The target was an ATP/GTP-binding protein from Bacteroidota.

Target sequence: MKTLKKLIIILLIGITTQAQAQHTLTKIWESDTTLAVPESVLLSASGMYVSLVDGQAWDADGKGGIAKIDRDGKIINANWVSGLHAPKGMGLWKNRLYVADITEVVVIDTLNGNIDSRIPITGAKGLNDITVDAKGVIYVSDSELGIVTKIKNGKPSTYLKGHVGANGLKAIGDNLYMVSDGGVLKIGANKKITRIGSIPKKGSDGLEPIGDREFLFTIYSGQIFYLNARGDNQLLLDTEAKKIYSADIAYDPASHMVYVPTLFGNSVVAYRLD

Starting minibinder sequence: MTEEEERNERMLRYYIGEAKMYARRKGWGPEALDPDSPEFEETLEFIKELAPPAYDYIMRLVEEARRRR

This is the structural model for those sequences.
């Protein structure tokens, strides 16, 4: 019995120690500071799109836009699209860029940067993040209402409600993953909801898969967390004291690079995930 | 103007938008942004929970403005 108790204690200590030594983020570069209040980044084949609020968080002031930068942080065009209001999350489907802009989803032709259409979301107050599934179905979160809207064939409908702080979304296979104040959630095709992780602090924002049931997620005030497959969180970075916000996150699994828009720093920062 | 002051002004402008959304939810008008109103104190508590650095910056500006009266 004493030997079995020692073995159990050693296994528990080993398991706990193993679970805490997971990942690190190393800063690699920061872009020039010419990106006016960047809130979201979306990877593309040629680089990335960066949404620019440039003003008040939820004001229809016409000052917002989309920038293009390359994977080394070189600004290709800081004003690729203009005349948006407070653009945030973005999704890509073929040659269409979909942008959450307060109460509507703006549809942009990626070949020329022209606004092709606007999809109003009736009753929306704070559209935040977008993901697009493998069938071209668009999901958009409203953080103010705690609602997720589904857009299929250009027709919006309520998909989820009652999720205060609904923000970061990622469609993976037939599942939707979401961060909200209530946790990191997996929503199956039948809309069964499983909580796969906790949120240590209100203000969850970006969500990126990095492996099988493994994620990075952000708290907009400056924290980046790793969520392992067991549902344990590891704090990787905390820039809150430096007033460097982490309103979104993008991850490239080929390079292990992580990209974070800095909001009031007017830049995008790149880290290597190890 | 310093880079830090420019960043603080961008932060202030952003969070004025959050304060306005909060005020609309409460059914308030300009009193939510009036430093002498009780509605302003509740609006500040919302900002304090949302973004402590923005709250700290706002309080410095409010205190300076009060001294100049």
């Amino acid at each position: 019995m004493k030997t079995l108790k020692k073995l159990i204690i050693i296994l528990l200590i080993g398991i706990t120690t193993q679970a805490q030594a997971q990942h690190t983020l190393t800063k690699i570069w920061e872009s020039d500071t010419t990106l006016a209040v960047p809130e979201s980044v979306l990877l593309s084949a040629s680089g990335m799109y960066v949404s620019l609020v440039d003003g008040q968080a939820w004001d229809a002031d016409g000052k917002g836009g989309i920038a293009k930068i390359d994977r080394d942080g070189k600004i290709i065009n800081a004003n690729w699209v203009s005349g948006l209001h407070a653009p945030k999350g973005m999704g890509l489907w073929k040659n269409r860029l979909y942008v959450a802009d307060i109460t509507e989803v703006v549809v942009i032709d990626t070949l020329n940067g022209n606004i092709d259409s606007r999809i109003p979301i009736t009753g929306a107050k704070g559209l935040n993040d977008i993901t697009v599934d493998a069938k071209g179905v668009i999901y958009v979160s409203d953080s103010e209402l705690g609602i997720v809207t589904k857009i299929k064939n250009g027709k919006p409908s309520t998909y989820l409600k009652g999720h205060v702080g609904a923000n970061g979304l990622k469609a993976i296979g037939d599942n939707l993953y979401m961060v909200s104040d209530g946790g990191v959630l997996k929503i199956g095709a039948n809309k069964k909801i499983t909580r796969i992780g906790s949120i240590p602090k209100k203000g969850s924002d970006g969500l990126e898969p990095i492996g099988d049931r493994e994620f990075l997620f952000t708290i907009y005030s400056g924290q980046i967390f790793y969520l392992n497959a067991r549902g344990d969180n590891q704090l990787l970075l905390d820039t809150e004291a430096k007033k460097i916000y982490s309103a979104d996150i993008a991850y490239d699994p080929a390079s292990h690079m992580v990209y974070v828009p800095t909001l009031f720093g007017n830049s995008v920062v790149a880290y290597r995930l190890d | 103007m310093t880079e830090e002051e420019e960043r603080n002004e961008r932060m202030l402008r952003y969070y004025i938008g959050e304060a306005k959304m909060y005020a609309r939810r409460k059914g308030w008008g300009p009193e939510a942004l009036d430093p002498d109103s009780p509605e302003f104190e509740e609006t500040l508590e919302f900002i304090k929970e949302l973004a402590p650095p923005a709250y700290d910056y706002i309080m410095r500006l409010v205190e300076e403005a009060r001294r100049r009266r």

All structures and effects on binding were computational predictions rather than measurements.

The R13E+E18I+M21L mutant was predicted to diminish binding greatly relative to the starting design, which remained the parent. In the binder's first helix, Arg13 had rested against target Gly55, Glu18 had contacted target Ala57 and Trp58 and hydrogen-bonded to the latter, and Met21 had touched target Trp58 and Glu144. The mutant could not be placed reliably on the target. Isoleucine cannot reproduce a glutamate's side-chain hydrogen bond, but this loss was not separated from the other changes.

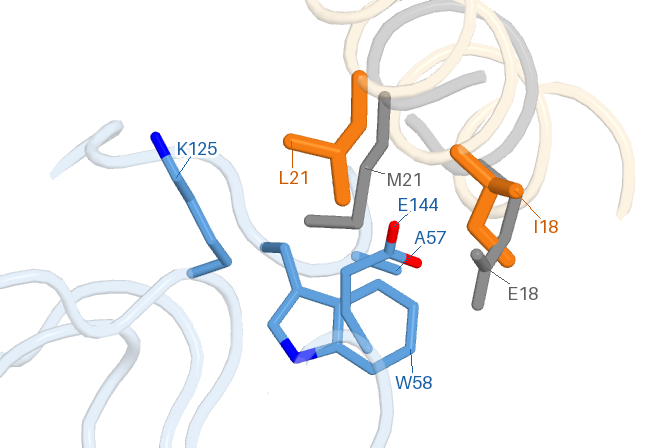
Binder mutations E18I and M21L are shown with old side chains in gray, new ones in orange, and target Ala57, Trp58, Lys125 and Glu144 in blue. Dashes in these pictures mark polar contacts in a single prediction; the description keeps to bonds found in a majority of the models.

Y14F+F46Y+E49S was predicted to boost binding substantially and became the parent. Lacking the tyrosine hydroxyl, binder Phe14 lost contact with target Val37 but still packed against Val53, Ala57 and Phe264 and kept its main-chain hydrogen bond with Ala57. In the binder's second helix, position 46 made no consistent target contact before or after, whereas Ser49 met target Lys202, which Glu49 had not engaged. Binder Tyr15 and Pro53 also gained contacts with target Tyr220 and Glu240, respectively. Phenylalanine may have better suited its largely nonpolar surroundings, although no mutation could be credited individually.

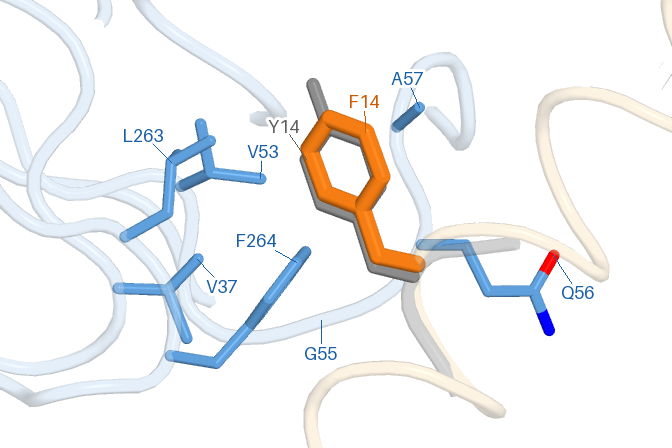
Binder mutation Y14F is shown among target Val37, Val53, Ala57, Leu263 and Phe264.

For K20A, the prediction was sharply diminished binding. Lys20, in the binder's first helix, had hydrogen-bonded to target Gln56, and the alanine mutant had no well-defined binding mode. A methyl side chain has neither the reach nor the donor group for that bond, suggesting that this polar contact helped position the helix.

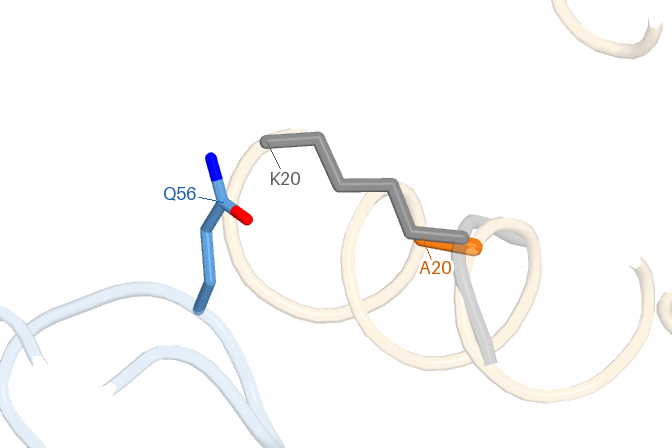
Binder mutation K20A is shown beside target Gln56.

R25F was also predicted to diminish binding greatly. Further along the same helix, binder Arg25 had formed a salt bridge with target Glu144. No reliable complex emerged with phenylalanine, plausibly because an uncharged ring was a poor partner for the carboxylate.

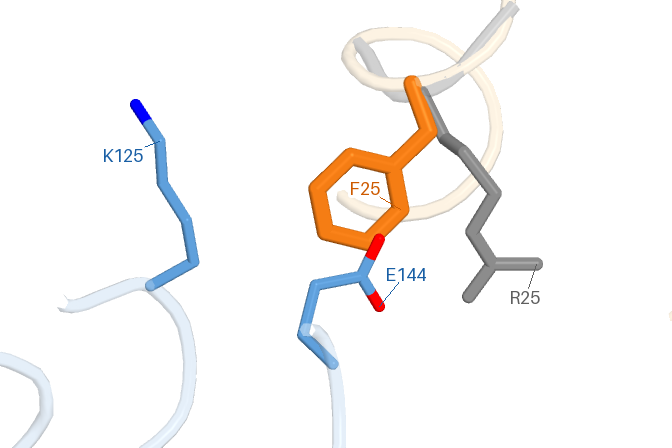
Binder mutation R25F is superimposed on the parent's pose near target Lys125 and Glu144.

The G17I+P52K+P53H combination was predicted to diminish binding and was not retained. Binder Gly17 had only grazed target Gln56, Ala57 and Trp58, whereas Ile17 packed against Trp58. In the binder's third helix, Lys52 replaced a marginal contact with target Glu240 by a hydrogen bond from its own backbone. Binder His53 kept proline's contact with target Lys243 but exchanged Glu240 for packing and hydrogen bonding with Tyr245.

The binder also shifted, bringing its Phe14 against target Tyr220, its Arg25 against target Val164 and its Arg24 into a salt bridge with target Glu144. Meanwhile, binder Arg10 lost its hydrogen bond to the target Phe264 backbone and both its hydrogen bond and packing with Asn266. These losses may have outweighed the added contacts.

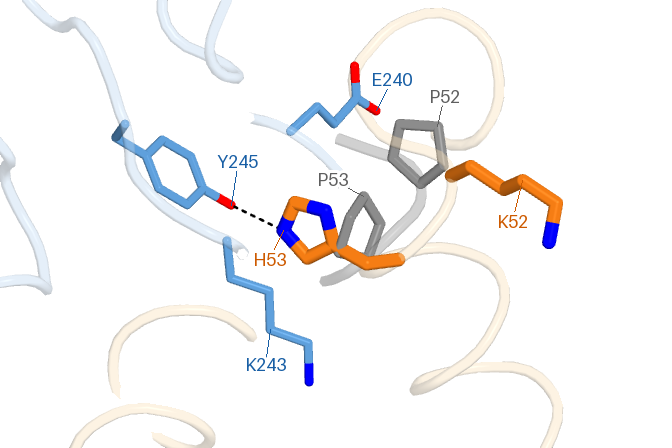
Binder mutations P52K and P53H are shown with target Glu240, Lys243 and Tyr245.

Reversing a charge with E18R was predicted to diminish binding severely. Binder Glu18 had lain against target Ala57 and Trp58, hydrogen-bonding to the tryptophan, while the mutant's placement was uncertain. Glutamate can accept a hydrogen bond from an indole NH, whereas the longer arginine side chain is a donor, so the site appeared to prefer an acceptor.

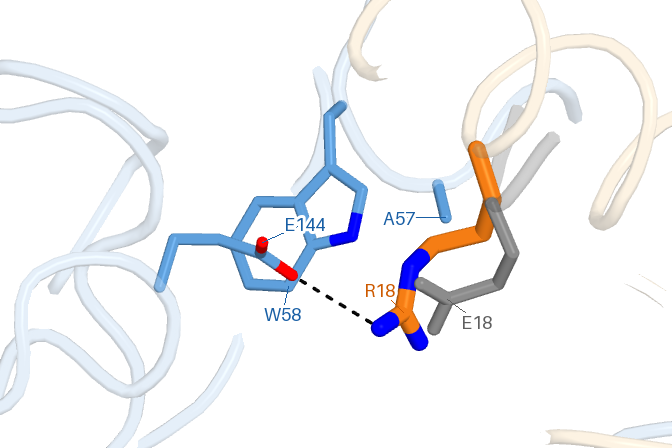
Binder mutation E18R is shown with target Ala57, Trp58 and Glu144.

With F14N, predicted binding was much diminished. The ring of binder Phe14 had packed against target Val53, Ala57 and Phe264, and no dependable arrangement was found with asparagine. The main-chain hydrogen bond with target Ala57 remained chemically possible, so the likelier cause was the exchange of a broad hydrophobic surface for a small polar amide.

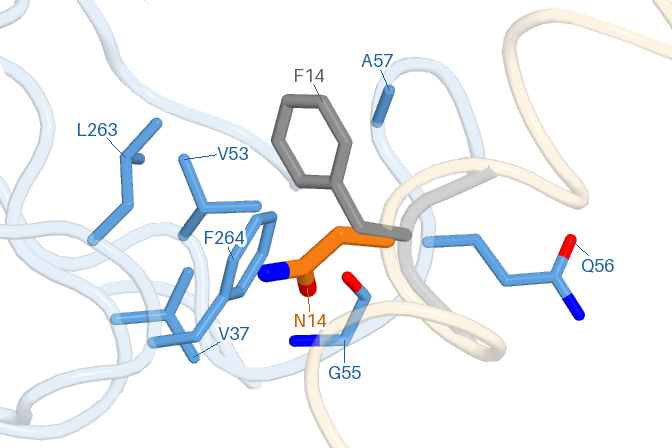
Binder mutation F14N is overlaid on the parent's pose among target Val37, Val53, Ala57 and Phe264.

N8S+F14L+Y15F was predicted to diminish binding markedly. In the parent, binder Asn8 had just brushed target Lys243, and Phe14 had occupied the nonpolar patch around target Val53. Binder Tyr15 had packed against target Tyr220, Tyr245 and Phe264 and hydrogen-bonded to both tyrosines. Leucine may have filled the Phe14 site poorly, but the mutant gave no trustworthy complex, and this combination could not reveal the effect of each mutation.

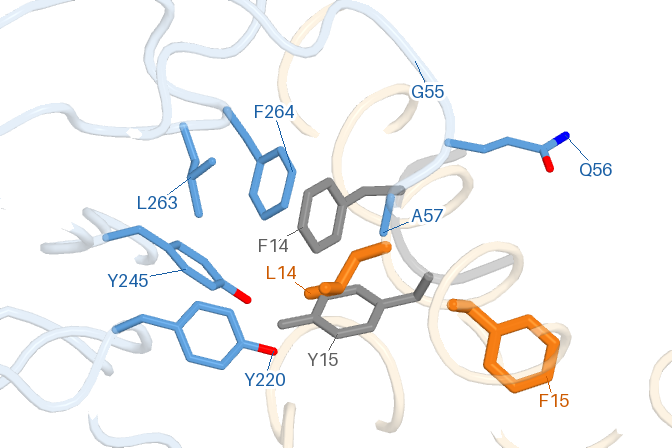
Binder mutations F14L and Y15F are overlaid on the parent's pose with target Ala57, Tyr220, Tyr245 and Phe264.

The M11F+R13T+E18I mutant likewise had greatly diminished predicted binding. Binder Met11 had contacted target Tyr245 and Phe264, while binder Arg13 and Glu18 had lined the target loop from Gly55 to Trp58. The new contacts could not be assigned with confidence. Removing the Glu18 carboxylate was again a possible cause, although a rigid ring at position 11 or a short, branched threonine in the helix could also have contributed.

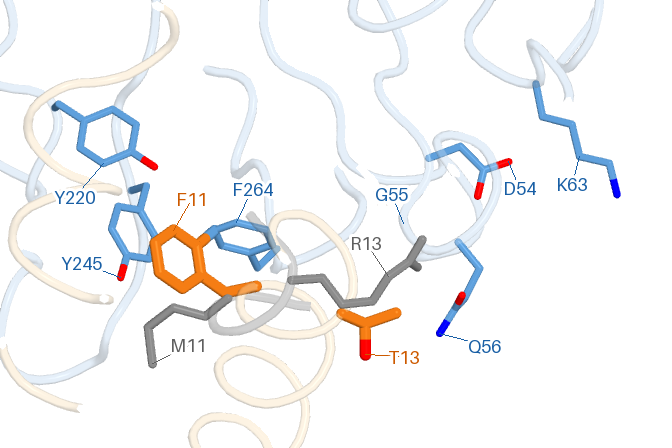
Binder mutations M11F and R13T are shown with target Gly55, Gln56, Tyr220, Tyr245 and Phe264.

On its own, G17L was predicted to diminish binding strongly. Binder Gly17 had sat close to target Gln56, Ala57 and Trp58 with little direct contact, and the leucine mutant found no convincing position on the target. Together with the shift in the earlier Ile17-containing mutant, this suggested that a bulky side chain hindered the helix's close approach to the loop.

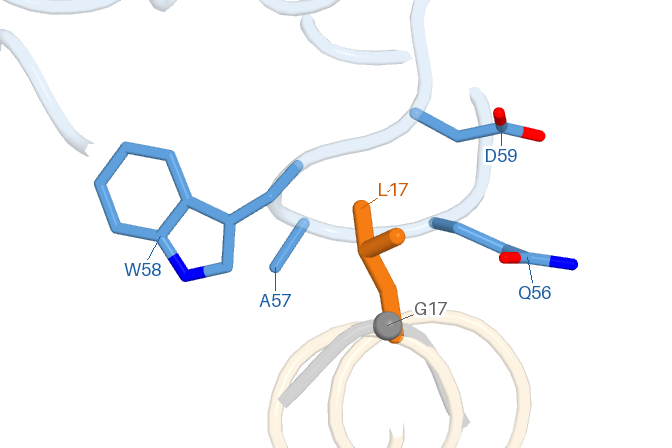
Binder mutation G17L is superimposed on the parent's pose beside target Gln56, Ala57, Trp58 and Asp59.

Y15F alone was predicted to boost binding, and this mutant became the parent. Binder Phe15 gave up the hydrogen bonds to target Tyr220 and Tyr245 but still packed against both rings and Phe264. Binder Ala51 and Pro52 gained contacts with target Tyr245 and Glu240, respectively, while binder Pro53 lost contact with target Lys243. In this aromatic environment, the hydroxyl's bonds may not have repaid the cost of removing it from water. The result also suggested that Y15F was not the main liability in N8S+F14L+Y15F.

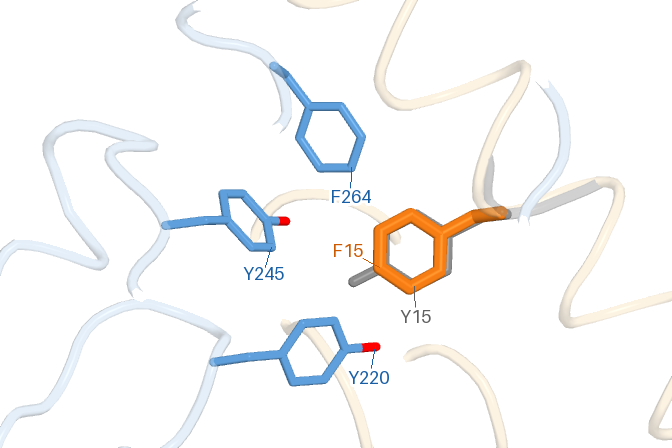
Binder mutation Y15F is shown among target Tyr220, Tyr245 and Phe264.

Against this parent, R10F+M11R+M21Y was predicted to diminish binding considerably. Binder Arg10 had packed against target Val37, Phe264 and Asn266, with hydrogen bonds to Asn266 and the Phe264 backbone. Binder Met11 had touched target Tyr245 and Phe264, and binder Met21 had touched target Trp58 and Glu144. The mutant's orientation was unresolved. Loss of hydrogen-bond donors at position 10, added charge at 11 and added bulk at 21 were all plausible causes.

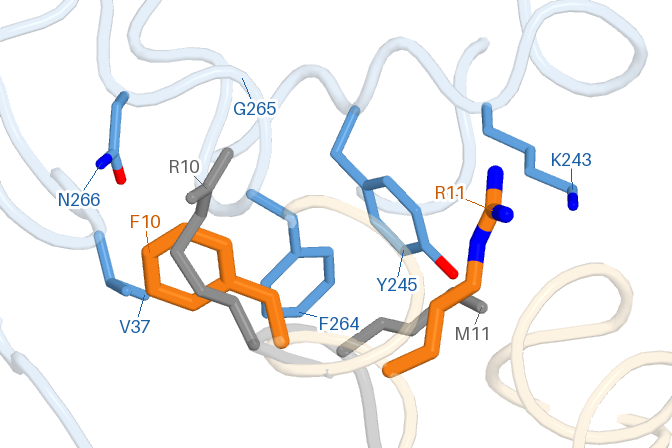
Binder mutations R10F and M11R are overlaid on the parent's pose near target Val37, Tyr245, Phe264 and Asn266.

Predicted binding was diminished by R10Q. Binder Gln10 preserved the contact with target Val37 and the hydrogen bond to Asn266, but no longer packed against Phe264 or Asn266 or bonded to the Phe264 backbone. New packing between binder Arg25 and target Glu144 did not make up the difference. The shorter, neutral glutamine apparently reproduced only part of arginine's role.

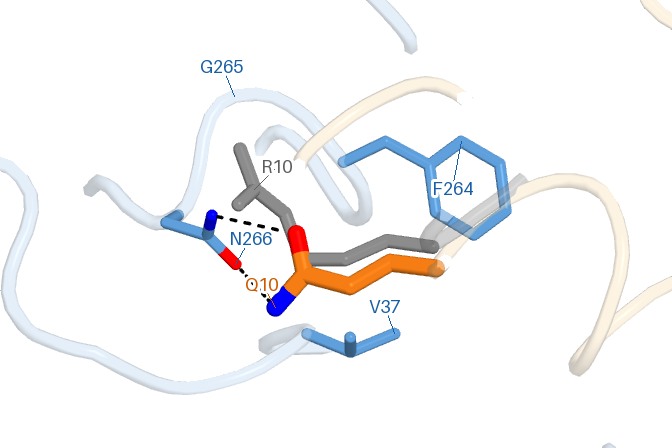
Binder mutation R10Q is shown with target Val37, Phe264, Gly265 and Asn266.

R7T+E18R+M21R was predicted to diminish binding greatly. Binder Arg7 had hydrogen-bonded to the target Lys243 backbone and leaned on Phe264, while binder Glu18 and Met21 had both contacted target Trp58. No reliable bound structure was obtained for the mutant. Because E18R alone had produced a large predicted loss in the earlier parent, it may have sufficed here, leaving the effects of R7T and M21R unknown.

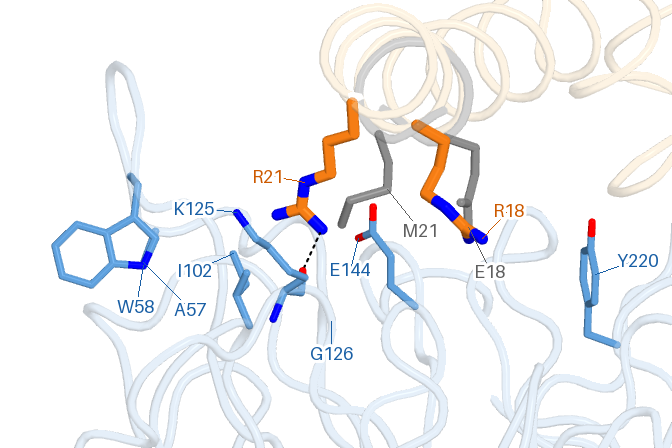
Binder mutations E18R and M21R are shown with target Ala57, Trp58, Lys125 and Glu144.

The best design overall carried Y14F+Y15F+F46Y+E49S, which together were predicted to boost binding greatly over the starting design, with a confidently modelled interface.

Final sequence: MTEEEERNERMLRFFIGEAKMYARRKGWGPEALDPDSPEFEETLEYIKSLAPPAYDYIMRLVEEARRRR

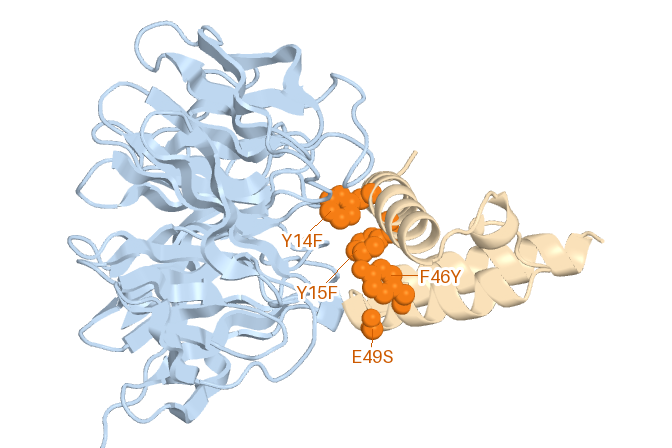
The final complex is shown with the target in pale blue, the binder in pale orange and side chains differing from the start as orange spheres.

Overall, the predictions favored a binder whose first helix laid nonpolar side chains against the target's loops and flanked them with polar contacts. At the center, binder Phe14 faced target Val53, Ala57 and Phe264, and binder Phe15 faced target Tyr220, Tyr245 and Phe264. The advantage of phenylalanine over tyrosine was isolated only at position 15. Around these rings, the predictions favored a long hydrogen-bond donor (Arg10) for target Asn266 and the Phe264 backbone, an acceptor (Glu18) for target Trp58, a donor (Lys20) for target Gln56 and a positive charge (Arg25) for target Glu144. Binder Arg7, Asn8, Met11, Arg13, Met21 and residues 49 to 53 supplied further contacts, but none was mutated alone. The predictions argued against bulk at binder position 17, a small polar residue at 14, charge reversal at 18, and shortened or nonpolar replacements at 10, 20 and 25.